# Reshaping a minibinder against a fungal rRNA methyltransferase

A tyrosine, set in a loop just past the end of a helix, marks one edge of a site on the mitochondrial rRNA methyltransferase 2 of Batrachochytrium dendrobatidis. The site runs from its aromatic ring along the helix, across a strand and into a proline-rich loop. The binder is a helical protein of 65 residues. All structures and outcomes here come from computation, so every statement about binding is a prediction rather than a measurement.

Target sequence: MYSSGQWFNRQASDPFVKNRIKWNLRSRSAFKLKELQSKYNFMKPGQVVLDLGAAPGGWTQVALDAVWPDRAQSMDGRVIAVDLLPIEPIDGAEILLGDVHEDAVLQQIYTLAAYPYQPEGPVVDVVLSDMAHSFTGHRSTDAARVQNLCEFALSVASHPWLLKPGGNFLCKYLRGDGDQELKKLCQSRFQQVIVTKPKASRQGSAEAYFLCLGFIADNKA

Starting binder sequence: MSEFTLAAEALQLISRLGRADDPEAEAELAREIEDLLREAGDSPLMRAVREHFERVREWKEERRR

Here is the predicted structure of the unmutated complex.
Amino acid sequence: MYSSGQWFNRQASDPFVKNRIKWNLRSRSAFKLKELQSKYNFMKPGQVVLDLGAAPGGWTQVALDAVWPDRAQSMDGRVIAVDLLPIEPIDGAEILLGDVHEDAVLQQIYTLAAYPYQPEGPVVDVVLSDMAHSFTGHRSTDAARVQNLCEFALSVASHPWLLKPGGNFLCKYLRGDGDQELKKLCQSRFQQVIVTKPKASRQGSAEAYFLCLGFIADNKA
Amino acid sequence: MSEFTLAAEALQLISRLGRADDPEAEAELAREIEDLLREAGDSPLMRAVREHFERVREWKEERRR
Repeated sequence: MYSSGQWFNRQASDPFVKNRIKWNLRSRSAFKLKELQSKYNFMKPGQVVLDLGAAPGGWTQVALDAVWPDRAQSMDGRVIAVDLLPIEPIDGAEILLGDVHEDAVLQQIYTLAAYPYQPEGPVVDVVLSDMAHSFTGHRSTDAARVQNLCEFALSVASHPWLLKPGGNFLCKYLRGDGDQELKKLCQSRFQQVIVTKPKASRQGSAEAYFLCLGFIADNKA
Repeated sequence: MSEFTLAAEALQLISRLGRADDPEAEAELAREIEDLLREAGDSPLMRAVREHFERVREWKEERRR
């Protein structure tokens, strides 16, 4: 094992030392979300954000900065981070280690988001989904699995007691077969759907994002 | 204490347990969670909260290895 002094000297002369200030965010995808938030301002102070597929927590950190910008205030926004994989602790975030396919996990999300008031309606302002990032498969069949995960994330957000009317949804997807049908599905549930690829994304990558604004509540019985 | 409040307080304590970095703090939080859950009934929500508690405890034990 190298001593801390030896490690420090190597780090101090390395170009990556300048990037270490930025690395207080946990993942490269965090920089992409930060760019999108700066451009579209779709998360606001005081809001409740649900971060699906949150591990390792980079999006959670960005969301907290958006909804609870002054950590000294006790009545600011909230972020609920959910993943099957463990998430390293993030001060201010509520972390659930669970599978969002389970109704019991959805009940826990509602419980955390609704506390202390327990209103009779939806309680979340913004749903983020990076669950495709959490699945590391690289085969051609992974495009279909990514589309299914995006449709599932939308179904979670659309749950009657989760996303508020007027709320927002951001979902990472892969461009390819089926993405037009996914876009139409998002357009049927939101007032506006923006297809975007942040500048931080690699050139040639099929990765893109649906930023869905203004959730249209289903009032039909 | 209502089941909703009991579940919410337990979940918040479990989140604090996940963030704890000191064995004494972890033990104190675990005892506090156990005390709170002892008063709880056997509903689907409270079963899920207990399962979440155990998952977090297992995760923290694995980190120490």

Binder helix 1 runs from the target's tyrosine, Y115, past strand residues E94 and I95 to loop residue P89. Binder helix 3 faces target A104, Q107 and Q108, crosses the strand at L96 and L97, and reaches the loop at P86 and E88. Each trial makes one mutation in the reference, the best design so far, which at first is the starting binder.

## Trial 1: F4L

Replacing binder F4 with leucine has a negative predicted effect. The phenylalanine lies against target T111, A114, Y115 and Q118, where the helix gives way to a loop. Leucine is also hydrophobic, but branched rather than flat. The variant cannot be placed reliably, so its contacts offer no explanation. F4 stays.

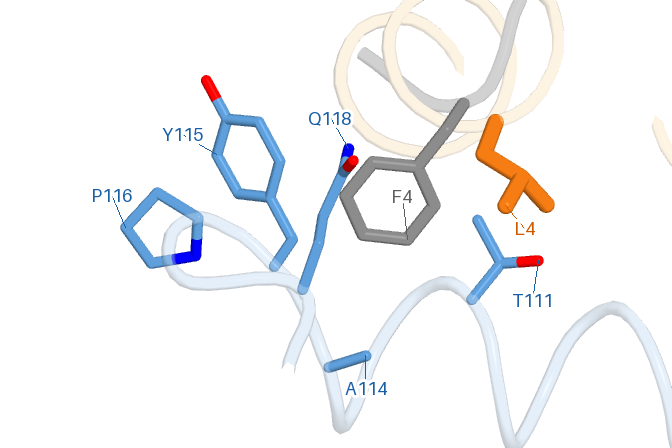
Binder F4L near target T111, A114, Y115 and Q118, with the old side chain gray, the new one orange and target residues blue. Only one of the repeated predictions is pictured each time, with dashes for its possible hydrogen bonds; the description keeps to bonds found in a majority of the models.

## Trial 2: A48R

With arginine at binder position 48, the modelled interaction gets much weaker. The original alanine sits against A104 and Q108 of the target helix. No dependable pose emerges for the variant, but a long, charged side chain probably cannot fit where a methyl group already reaches the target. The reference keeps A48.

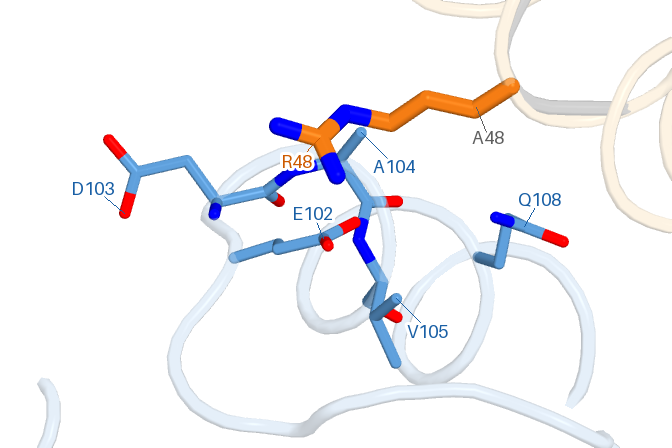
Binder A48R, with the variant overlaid on the earlier design's pose, beside target E102, A104, V105 and Q108.

## Trial 3: E9R

The binder mutation E9R is computed to be favorable. Both glutamate and arginine touch target Y115, so the contacts alone do not explain the gain. Arginine's flat, positive end may suit the aromatic ring better than a carboxylate does, or the reversed charge may suit a site that includes several glutamates. R9 joins the reference.

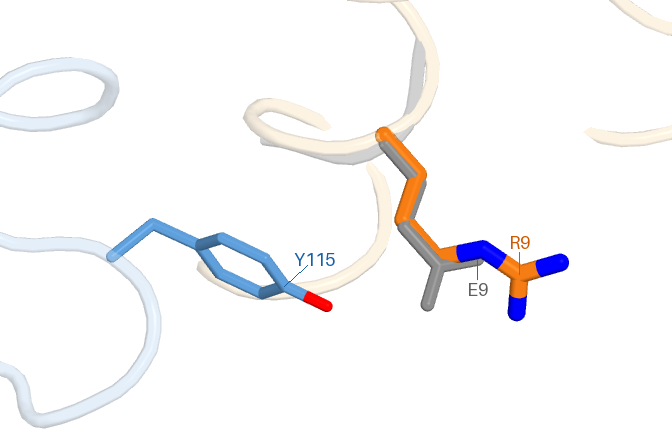
Binder E9R next to target Y115.

## Trial 4: H52N

When binder H52 becomes asparagine, the modelled interaction gets stronger. Histidine rests against target L96 and L97 and hydrogen-bonds to the backbone of I95 and L97. Asparagine retains only the bond to L97. Its compact amide is well suited to pairing with exposed strand backbone, and may do so with less crowding than a ring. The mutation is carried forward alongside E9R.

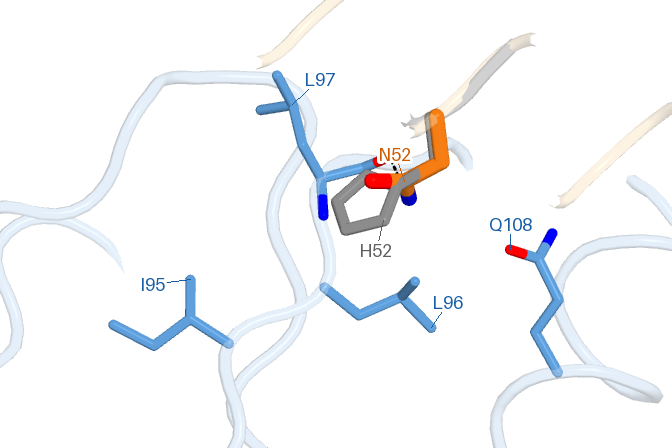
Binder H52N beside target I95, L96, L97 and Q108.

## Trial 5: F4Y

Tyrosine in place of binder F4 is computed to be unfavorable. It keeps the phenylalanine's contacts and adds hydrogen bonds to the backbone of target T111, A114 and Y115. Elsewhere, binder S15 gains contact with target E94, but binder R55 loses its contact and backbone hydrogen bond with target L97. Accommodating the hydroxyl may shift the binder at a cost that outweighs the local gain. The reference is unchanged.

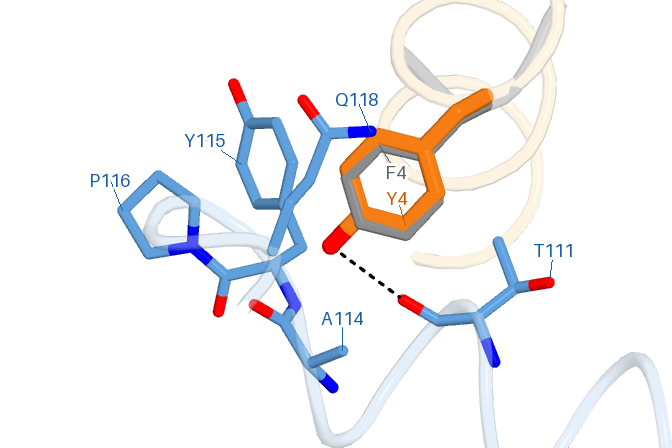
Binder F4Y with target T111, A114, Y115 and Q118.

## Trial 6: A48L

The predicted effect of binder A48L is strongly negative. In this reference, alanine only grazes target A104 and Q108, which might suggest a gap to fill. Yet the leucine variant, like the arginine one, has no trustworthy pose. Since leucine is uncharged, bulk is the likelier shared problem. Alanine is retained.

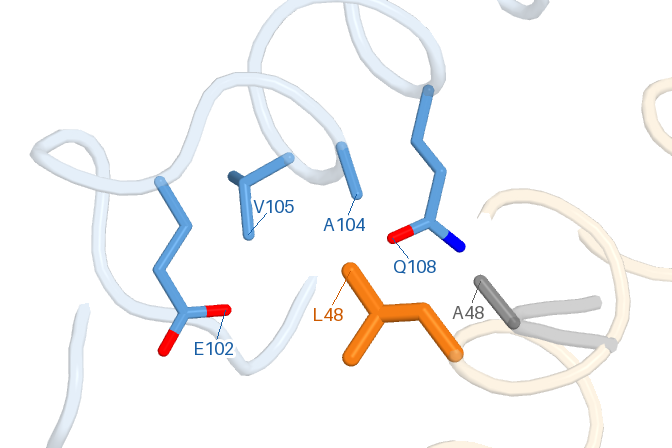
Binder A48L facing target E102, A104, V105 and Q108.

## Trial 7: N52Y

Changing binder N52 to tyrosine makes the modelled interaction far weaker. Where asparagine bonds only to the target L97 backbone, tyrosine also bonds to that of I95 and leans on L96 and L97, much as histidine did. The backbone of binder A48 gains a hydrogen bond to target Q108, while the salt bridge from binder R63 to target E88 disappears. A large ring may push helix 3 out of position, consistent with the smallest residue tried here faring best. N52 remains.

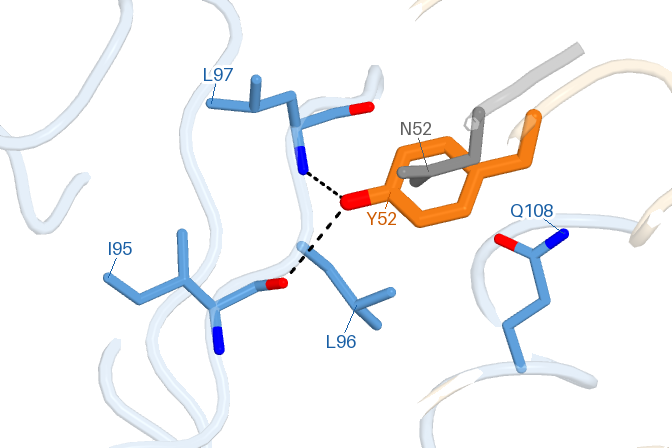
Binder N52Y beside target I95, L96, L97 and Q108.

## Trial 8: V49R

Arginine at binder position 49 is computed to be highly unfavorable. The valine it replaces makes only light contact with target Q108, and the variant's placement is too uncertain to interpret. Arginine may crowd the interface or disturb the binder's own helix packing. V49 is kept.

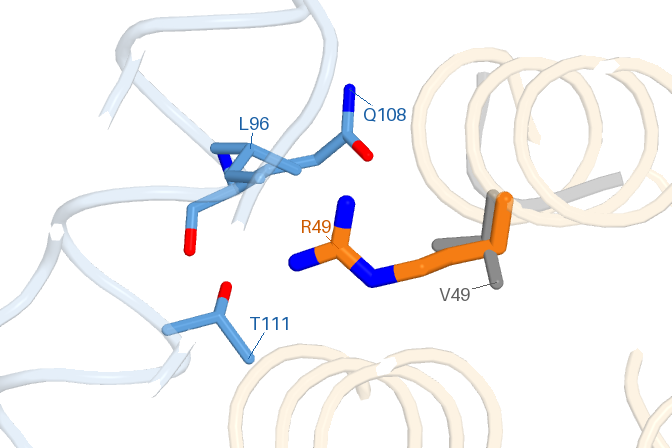
Binder V49R, with the variant superimposed on the earlier design's pose, near target L96, Q108 and T111.

## Trial 9: F4W

For binder F4W, the predicted effect is negative. Tryptophan covers the same target residues as phenylalanine and extends to P116. As with tyrosine, binder S15 gains contact with target E94 while binder R55 lets go of target L97. The repeated pattern suggests that enlarging this ring unsettles distant parts of the interface. Phenylalanine stays in place.

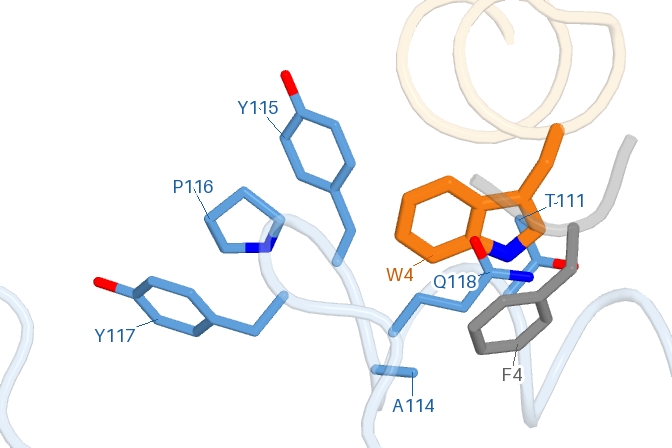
Binder F4W near target T111, A114, Y115, P116 and Q118.

## Trial 10: A7G

Trimming binder A7 to glycine leaves the modelled interaction about the same. Either residue merely brushes target T111, so the methyl group seems to contribute little. Binder S15 again gains contact with target E94, without evident benefit. The reference retains A7.

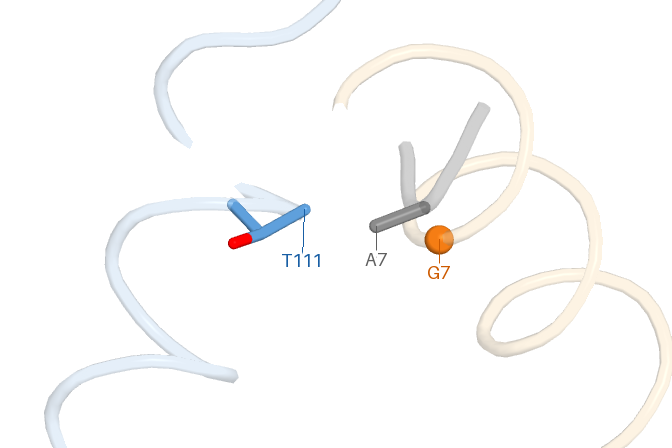
Binder A7G opposite target T111.

## Trial 11: R19H

Histidine at binder position 19 has a positive predicted effect. Arginine touches target P89 and hydrogen-bonds to the backbone of A93. Histidine nestles against P89, I90 and I95 and bonds to the I90 backbone instead. A short, rigid ring with polar nitrogens plausibly suits this mix of hydrophobic side chains and exposed backbone. Although binder R55 loses its packing against target L97, H19 enters the reference, joining R9 and N52.

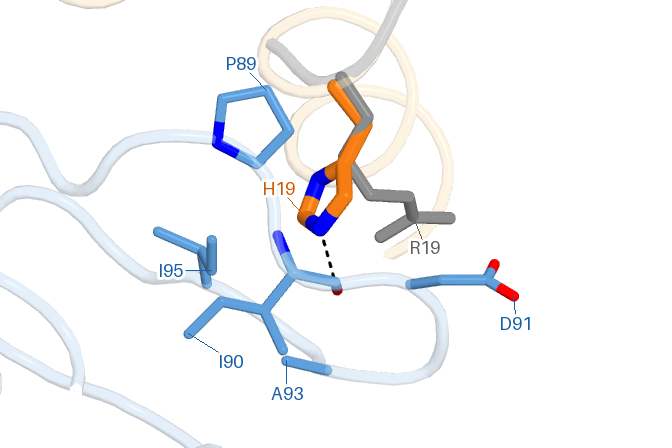
Binder R19H among target P89, I90, A93 and I95.

## Trial 12: Q12Y

The modelled interaction weakens sharply with binder Q12Y. Glutamine lies against target Y115, whereas the new tyrosine contacts target E94 instead. The ring may be too bulky to occupy the glutamine's place, so that Y115 loses a partner. Q12 is kept.

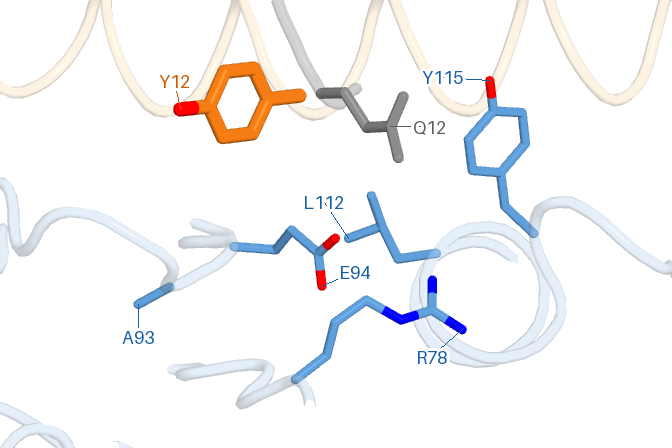
Binder Q12Y with target E94, L112 and Y115.

## Trial 13: S15T

Exchanging binder S15 for threonine is computed to be unfavorable. Both residues touch target E94 and I95 and hydrogen-bond to the I95 backbone, so the contacts do not account for the difference. Space against the strand may be too tight for an extra methyl group. Serine remains.

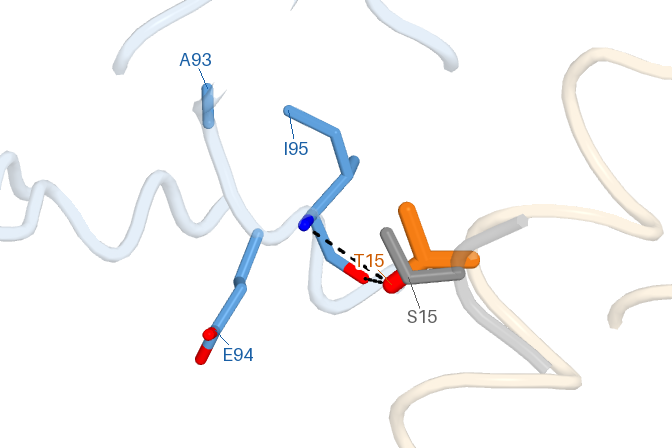
Binder S15T against target A93, E94 and I95.

## Trial 14: S15W

Tryptophan at binder position 15 has a large negative predicted effect. It still touches target I95 but gives up serine's backbone hydrogen bond and contact with E94. Binder H19 also loses its bond to target I90, though binder A48 gains contact with target A104. Together with the threonine result, this suggests that helix 1 needs a very small residue here to approach the strand. The reference is unchanged.

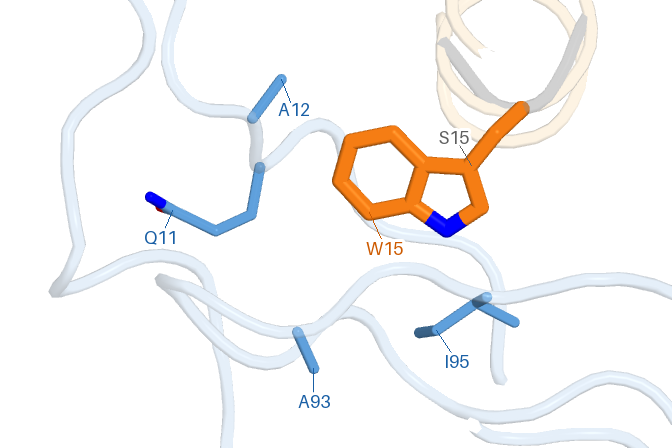
Binder S15W, with the old binder overlaid on the new pose, alongside the target's Q11, A12, A93 and I95.

## Trial 15: A48V

Binder A48V makes the modelled interaction much weaker. Alanine here touches target Q108, and valine reaches A104 as well, but binder V56 loses contact with target L97. Even this modest enlargement may lever helix 3 away from the strand, and valine also favors helices less than alanine does. A48 stays.

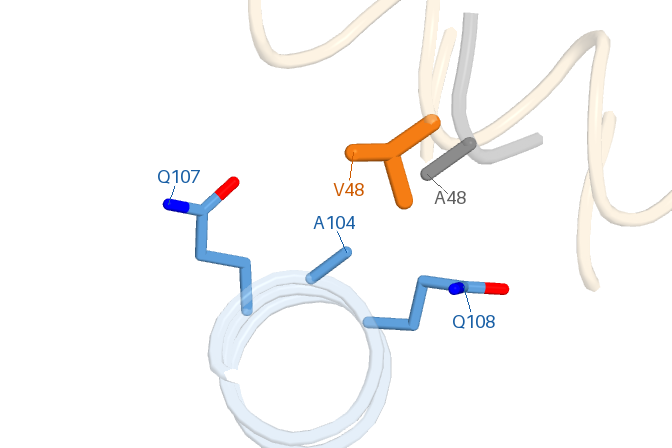
Binder A48V facing target A104, Q107 and Q108.

## Trial 16: L11E

Glutamate in place of binder L11 is computed to be strongly unfavorable. Leucine sits against target Q108, T111 and L112. Glutamate loses T111 and adds a hydrogen bond to Q108. Along helix 1, R9 loses target Y115, S15 loses its packing against I95, and H19 loses its bond to I90. On helix 3, A48 and N52 gain contact with target A104 and Q108 respectively, but E51 comes close to the similarly charged target E102. Partly burying a carboxylate probably drives this rearrangement. The mutation is discarded.

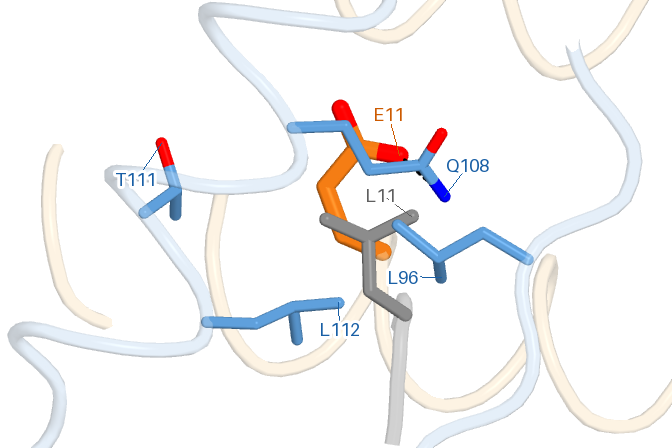
Binder L11E among target L96, Q108, T111 and L112.

## Trial 17: L11T

With threonine at binder position 11, the predicted effect is positive. It keeps leucine's contacts with target Q108 and L112, trades T111 for L96, and hydrogen-bonds to Q108. Binder A8, L45 and A48 gain contact with target T111, Q108 and A104, respectively. Glutamate also bonded to Q108, so that bond alone is not enough. Threonine's advantage is probably that it is small and neutral, letting both helices settle closer. T11 is carried forward.

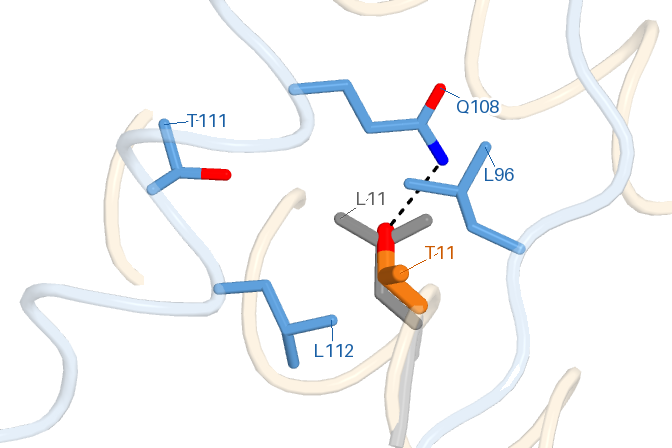
Binder L11T among target L96, Q108, T111 and L112.

## Trial 18: F4T

The predicted effect of binder F4T is roughly neutral. Threonine touches only target T111, giving up phenylalanine's contacts with A114, Y115 and Q118. An aromatic ring therefore appears dispensable here, at least in this reference, and the contacts do not explain why threonine is tolerated when leucine earlier was not. The reference keeps F4.

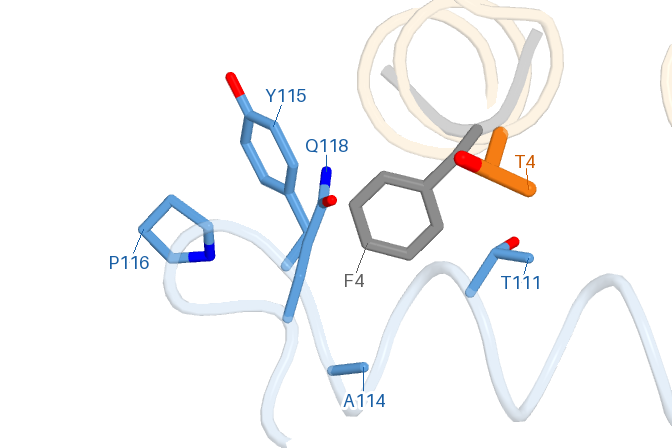
Binder F4T near target T111, A114, Y115 and Q118.

## The resulting design

The best design combines E9R, L11T, R19H and H52N. Its modelled interaction is far stronger than that of the starting binder, and its interface is predicted with confidence.

Final binder sequence: MSEFTLAARATQLISRLGHADDPEAEAELAREIEDLLREAGDSPLMRAVRENFERVREWKEERRR

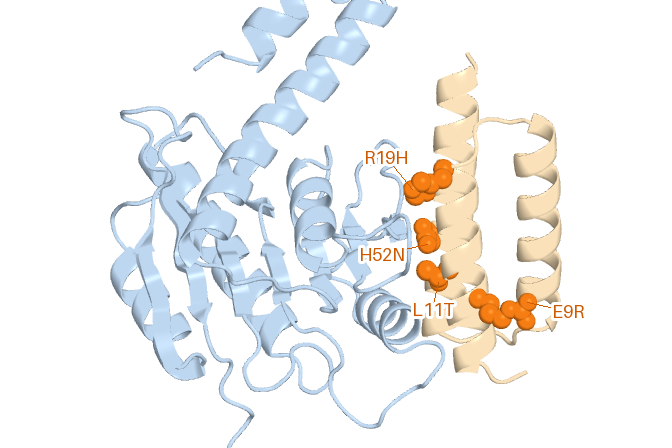
The whole final complex, with the target pale blue, the binder pale orange and side chains that differ from the start shown as orange spheres.

## What this target asks of a binder

The predictions favor compact, polar side chains that reach the target's exposed backbone: binder S15 at I95, H19 at I90 and N52 at L97. Against the target helix, they favor a small, neutral threonine at binder position 11, which bonds to Q108 and touches L96 and L112. Alanine is preferred at position 48, and valine over arginine at 49.

Around target Y115, arginine is favored over glutamate at binder position 9, and glutamine over tyrosine at 12. Position 4 accepts phenylalanine or threonine, while leucine, tyrosine and tryptophan are predicted to weaken binding. Binder W59 against target P86 and P89, and the salt bridge from binder R63 to target E88, complete the modelled interface, though neither position was varied.

The predictions argue most strongly against enlarging binder position 48, placing bulky rings at 12, 15 or 52, and introducing arginine at 49 or glutamate at 11. At this site, a side chain that adds local contacts often costs others farther away, and the models tend to favor residues that let both helices lie close to the target.